Researcher: The starting design is a 64-residue minibinder: GLSAEQILARDHKRGERQLKALRKRLAASGLSSGEKFRRILAFQARHAAFMRRQAPELDRRFSQ

Its target is the sHSP domain of the maize 17.8 kDa class II heat shock protein: DARAMAATPADVKELPGAYAFVVDMPGLGTGDIRVQVEDERVLVVSGERRREEREDDAKYLRMERRMGKFMRKFVLPDNADVDKVAAVCRDGVLTVTVEKLPPPEPKKPKTIEVKVA

How does the binder sit?

Modeller: Every structure and outcome here is a computed prediction, not a laboratory measurement. The binder uses two helices. Its Phe37, Ile40 and Leu41 cover a hydrophobic patch that includes target Val12, Tyr19, Val75 and Pro77. Binder Gln44 hydrogen-bonds to the backbone of a target strand, while binder Glu5 and Asp59 form salt bridges with Arg3 in the target's N-terminal helix.

Researcher: With that as the current lead, would Glu5 to Trp, Phe37 to Val and Leu41 to Ala make the binder better?

Modeller: Probably not; it looks far worse, with no reliable predicted pose. Trp5 cannot keep the salt bridge to target Arg3, and the smaller side chains at 37 and 41 probably leave the patch around target Val12 underfilled.

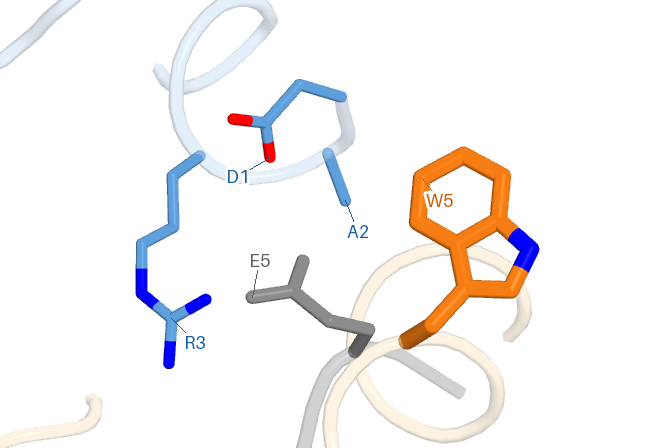
Glu5 to Trp on the earlier pose near target Arg3, with old side chains gray, new ones orange and target residues blue. The close-ups each come from a single predicted structure, whose polar contacts are dashed; the discussion ignores those that don't recur across predictions.

Researcher: How's binding affected by Gln44 to Val and Ala55 to Asn?

Modeller: Very negatively, in a prediction that cannot place the mutant with confidence. Valine lacks the amide that bonds to the backbone of target Lys73 and Val75. Ala55 only grazes target Arg3, so position 44 is the likelier cause.

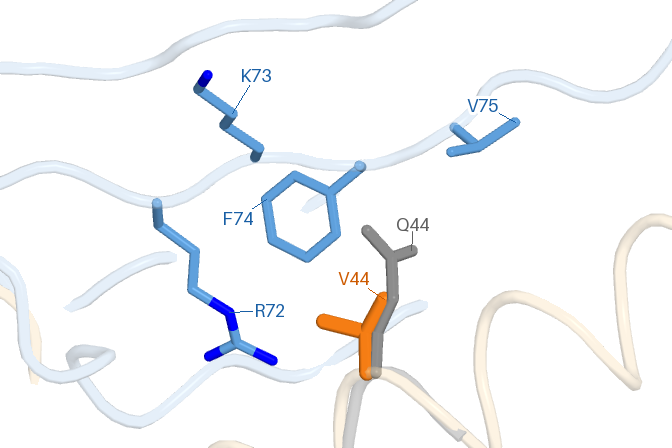
Gln44 to Val, overlaid on the earlier pose beside target Lys73 and Val75.

Researcher: Does combining Ile40 to Val, Ala48 to Ile and Asp59 to Glu make the binder stick better?

Modeller: No, predicted binding is far worse, and no clear pose emerges. Valine may fall short of target Val75, isoleucine may crowd target Arg72, and the longer glutamate may misalign the salt bridge to target Arg3.

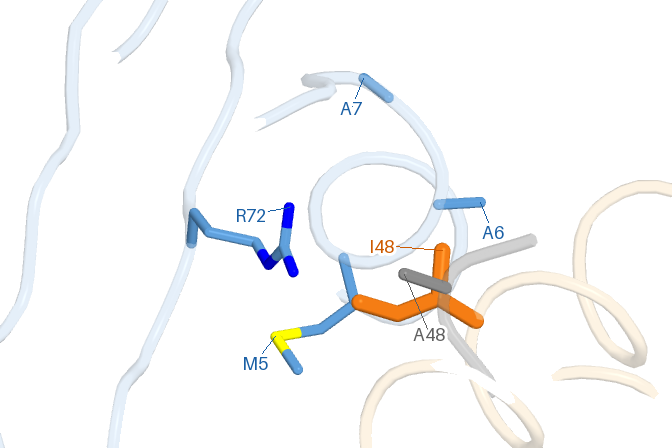
Ala48 to Ile near target Met5, Ala6, Ala7 and Arg72.

Researcher: Tell me whether the mutant with Arg23 to His, Phe37 to Trp and Arg52 to Phe gains or loses affinity.

Modeller: It is predicted to lose affinity. Trp37 adds a hydrogen bond to the backbone of target Val75, and Phe52 lies against target Ala6, Ala7, Pro9 and Arg66. However, position 23 lets go of target Val75, and binder Gln44 loses its bonds to the strand. Those losses may outweigh the gains.

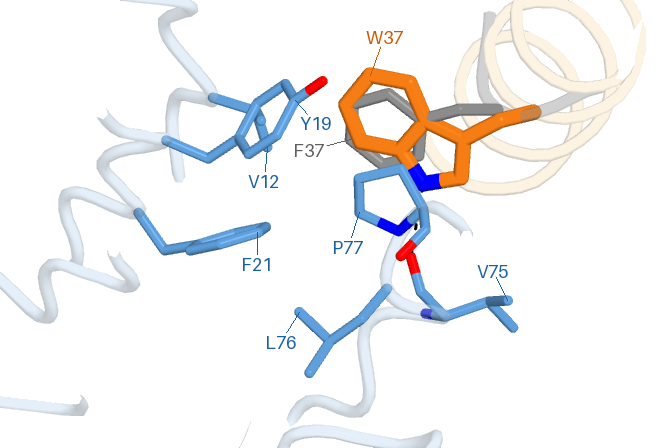
Phe37 to Trp among target Tyr19, Val75, Leu76 and Pro77.

Researcher: Would Gln44 to Glu, Arg52 to Glu and Pro56 to Glu make the binder better?

Modeller: Probably not; the prediction is far worse and the pose uncertain. Arg52 normally bonds to the backbone of target Ala7 and touches target Pro9, while Pro56 has no lasting contact. Losing that arginine or concentrating negative charge on the second helix could be responsible.

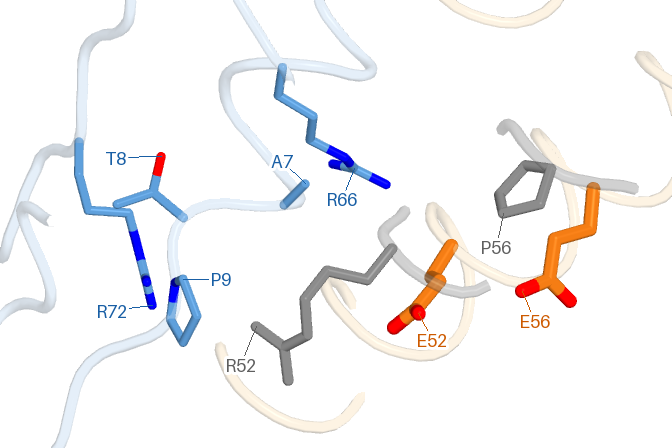
Arg52 to Glu and Pro56 to Glu near target Ala7, Pro9, Arg66 and Arg72.

Researcher: How's binding affected by Glu5 to Asn, Leu19 to Phe and Asp59 to His?

Modeller: It is expected to fall sharply, with no dependable docking. The acids that pair with target Arg3 are gone, a plausible cause, although a bulkier ring at 19 might also fit poorly against target Val75.

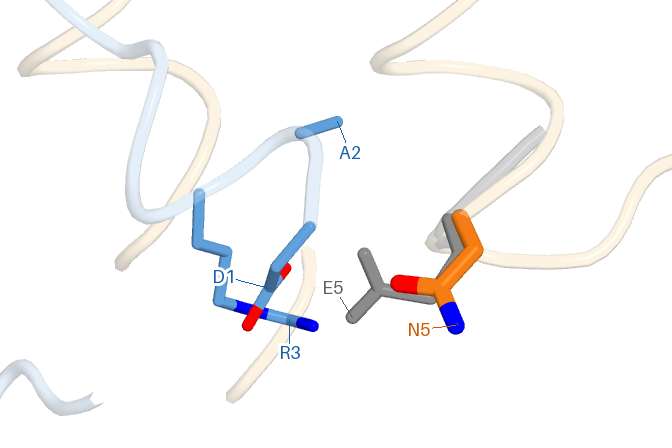
Glu5 to Asn, superimposed on the earlier pose by target Asp1, Ala2 and Arg3.

Researcher: Do His12 to Tyr and Phe37 to Trp make it stick better?

Modeller: Yes, predicted binding improves, and this mutant becomes the current lead. Tyr12 keeps the contact with target Met5 and adds a hydrogen bond to target Lys73. Trp37 still covers target Val12, Tyr19 and Pro77, and its ring NH, which phenylalanine lacks, can bond to the backbone of target Val75. Binder Ser33 also gains a bond to target Asp78. Either substitution, or both, could supply the benefit.

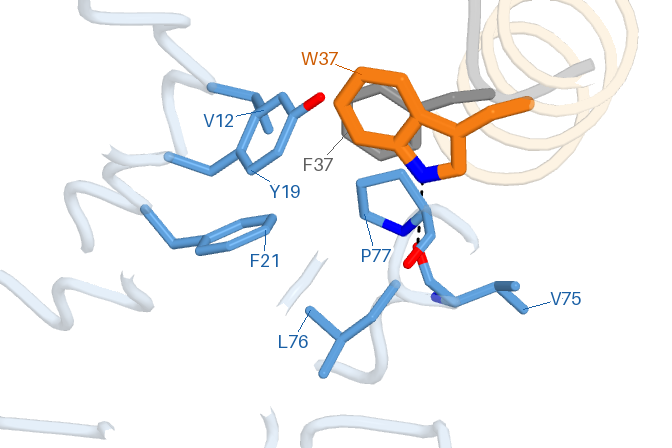
Phe37 to Trp beside target Val12, Tyr19, Val75 and Pro77.

Researcher: Tell me whether that lead gains or loses affinity with Leu8 to Arg, Trp37 to Lys and Asp59 to Pro.

Modeller: It loses a great deal of predicted affinity and has no convincing pose. Arg8 puts positive charge beside target Arg3, Lys37 replaces the ring on the hydrophobic patch, and Pro59 removes a salt bridge and may distort the helix.

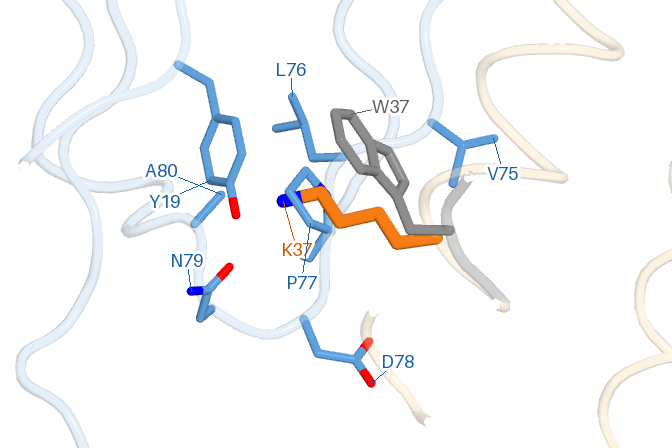
Trp37 to Lys, placed on the earlier pose near target Tyr19, Val75, Pro77 and Asp78.

Researcher: Would Ala55 to Leu and Asp59 to Phe make the binder better?

Modeller: Probably not; it looks worse in the model. Leu55 rests on target Ala6, but Phe59 finds no stable partner. Binder positions 5 and 59 both lose their salt bridges to target Arg3, and Tyr12 leaves target Met5. Extra hydrophobic bulk seems a poor trade for charge pairing here.

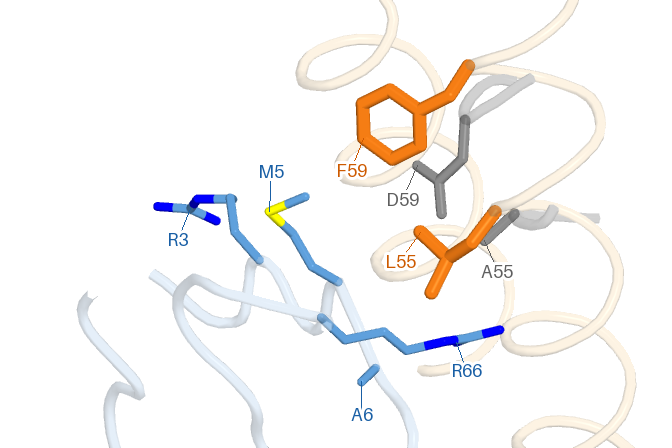
Ala55 to Leu and Asp59 to Phe near target Arg3, Met5 and Ala6.

Researcher: How's binding affected by Leu8 to Asp, Gln44 to Leu and Asp59 to Leu?

Modeller: Negatively, by a wide predicted margin, with the placement unresolved. Leucine's side chain can neither hydrogen-bond to the target strand from 44 nor form a salt bridge with target Arg3 from 59. An acid at 8, replacing packing against that arginine, apparently doesn't compensate.

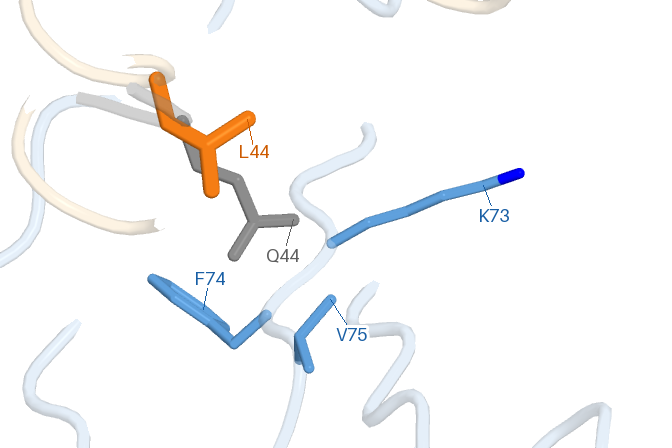
Gln44 to Leu, overlaid on the earlier pose along target Lys73, Phe74 and Val75.

Researcher: Do Trp37 to Phe and Leu41 to Lys make it stick better?

Modeller: No, modelled binding is much weaker, without a trustworthy pose. Phe37 gives up the bond to target Val75, but the starting design docks with phenylalanine there. Suspicion therefore leans toward Lys41, which would press a charge against target Val12.

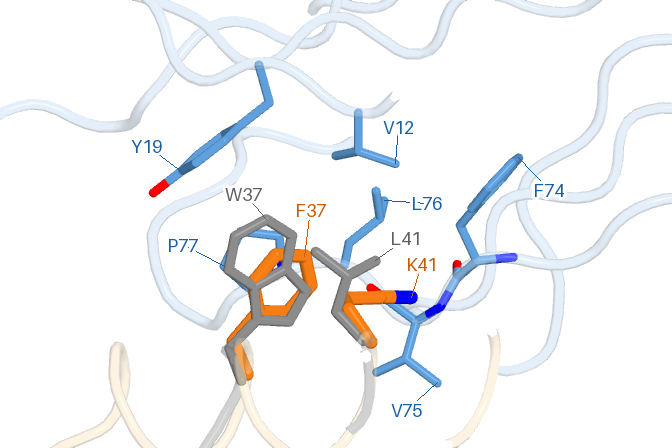
Trp37 to Phe and Leu41 to Lys on the earlier pose, near target Val12, Tyr19 and Val75.

Researcher: Tell me whether affinity rises or falls with Tyr12 to Gln, Arg23 to Val and Gln44 to Lys.

Modeller: Computed affinity falls steeply, and the binder's position is unclear. The mutant removes the ring against target Met5 and shortens a side chain touching target Val75. It also trades the strand-bonding amide for a positive charge near target Arg72 and Lys73. Any of these could matter.

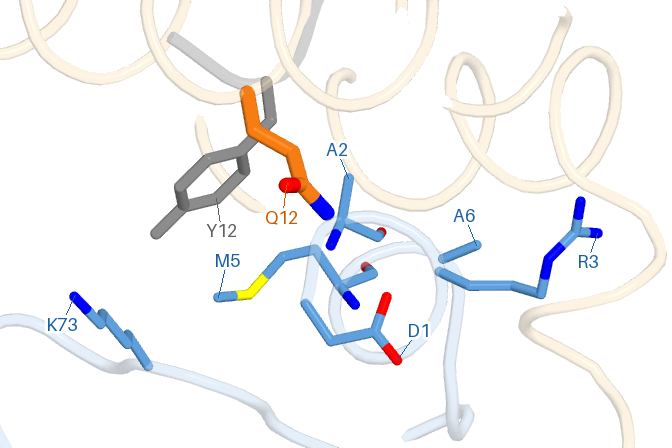
Tyr12 to Gln, superimposed on the earlier pose near target Met5 and Lys73.

Researcher: Would Lys36 to Arg, Gln44 to Glu and His47 to Phe make the binder better?

Modeller: Probably, yes; it is predicted to bind better and becomes the current lead. In the previous lead, neither Lys36 nor His47 holds a steady contact. Now Arg36 forms a salt bridge with target Asp78, and Phe47 meets the hydrophobic side chain of target Met5. Binder Tyr12 and Met51 also gain packing at the target's N-terminus. Glu44 keeps only the backbone bond to target Val75, so it may be tolerated rather than helpful.

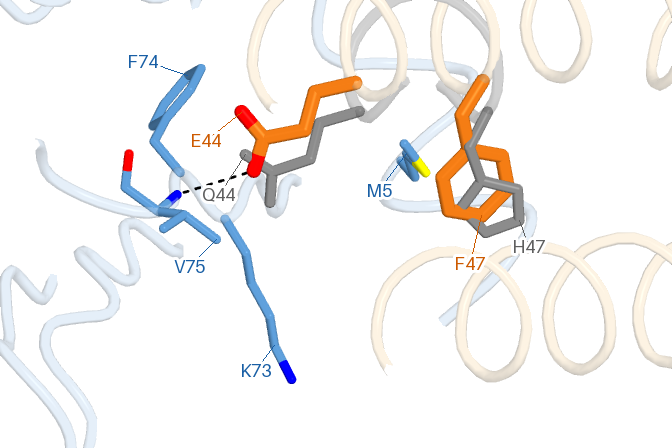
Gln44 to Glu and His47 to Phe near target Met5, Lys73 and Val75.

Researcher: How's binding affected by reverting Trp37 to Phe and Glu44 to Gln?

Modeller: Very negatively, the prediction says. Phe37 still touches target Tyr19 and Pro77 but loses target Val12 and the backbone bond to target Val75. Gln44 actually regains its bond to target Lys73, so the contacts point toward the missing tryptophan, without isolating it.

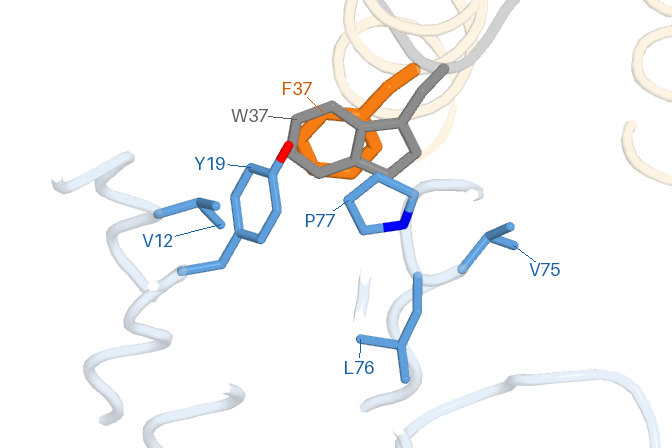
Trp37 to Phe among target Val12, Tyr19, Val75 and Pro77.

Researcher: Do Tyr12 to Arg, Ile40 to Val and Ala55 to Ile make it stick better?

Modeller: No, predicted binding is far worse, and the pose shifts. Arg12 keeps target Met5 but loses target Asp1, Ala2 and Met71. Val40 still meets target Val75, and Ile55 reaches target Ala6 and Ala7. Salt bridges break between binder Glu5 and target Arg3, and between binder Arg23 and target Glu40. New ones to target Arg66 and Arg72 seem not to repay the losses.

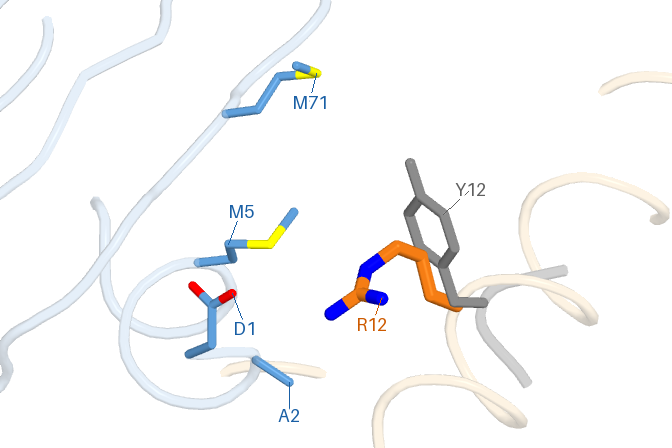
Tyr12 to Arg beside target Asp1, Ala2, Met5 and Met71.

Researcher: Tell me whether the mutant with Leu8 to Val and Leu19 to Phe gains or loses affinity.

Modeller: It is expected to lose heavily. Val8 touches target Ala2 instead of Arg3, and Phe19 loses leucine's light contact with target Val75. The binder shifts, its Glu5 salt bridge breaks, and its Tyr12 leaves target Asp1 and Met71. One or both leucines may help seat the first helix.

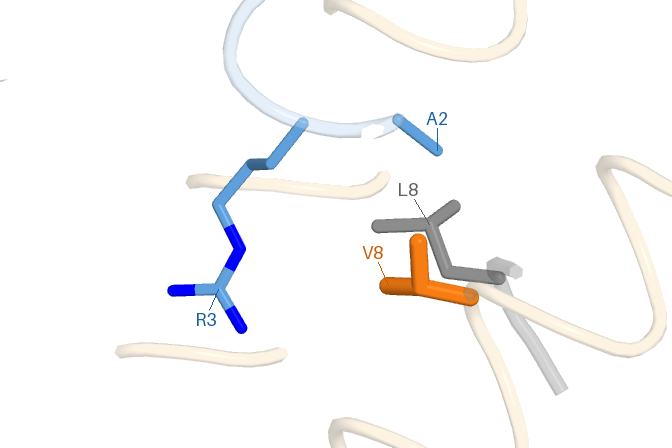
Leu8 to Val near target Ala2 and Arg3.

Researcher: Which design comes out best overall?

Modeller: The current lead, carrying His12 to Tyr, Lys36 to Arg, Phe37 to Trp, Gln44 to Glu and His47 to Phe. Its interface is confidently modelled, and it is predicted to bind far better than the start: GLSAEQILARDYKRGERQLKALRKRLAASGLSSGERWRRILAFEARFAAFMRRQAPELDRRFSQ

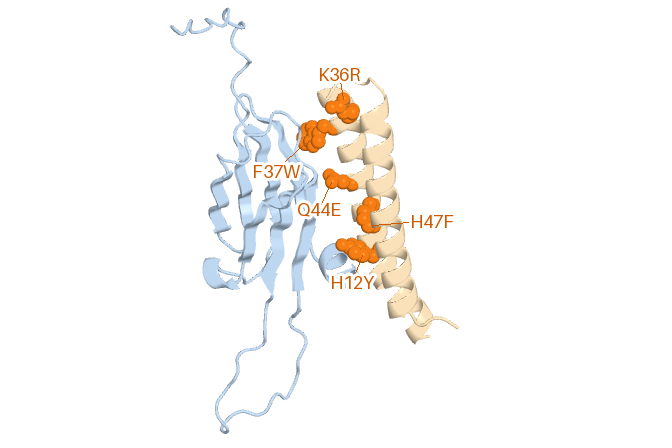
The final complex, with the target pale blue, the binder pale orange and side chains that differ from the start as orange spheres.

Researcher: What does this target want from a binder?

Modeller: The substitutions come in groups, so individual roles are inferred. At the hydrophobic patch, the predictions favor binder Trp37, which combines packing with a backbone hydrogen bond, supported by nonpolar Ile40 and Leu41. Position 44 suits a side chain that bonds to the target strand, glutamine or glutamate depending on context.

At the target's N-terminal helix, they favor binder aromatics at 12 and 47 against target Met5, with leucine at 8 and acids at 5 and 59 around target Arg3. Binder arginines at 23 and 36 complement target Glu40 and Asp78.

The predictions argue against small or charged residues at 37 and 41, nonpolar ones at 44, and removing the acids beside target Arg3. They also discourage adding new contacts at the expense of these anchors.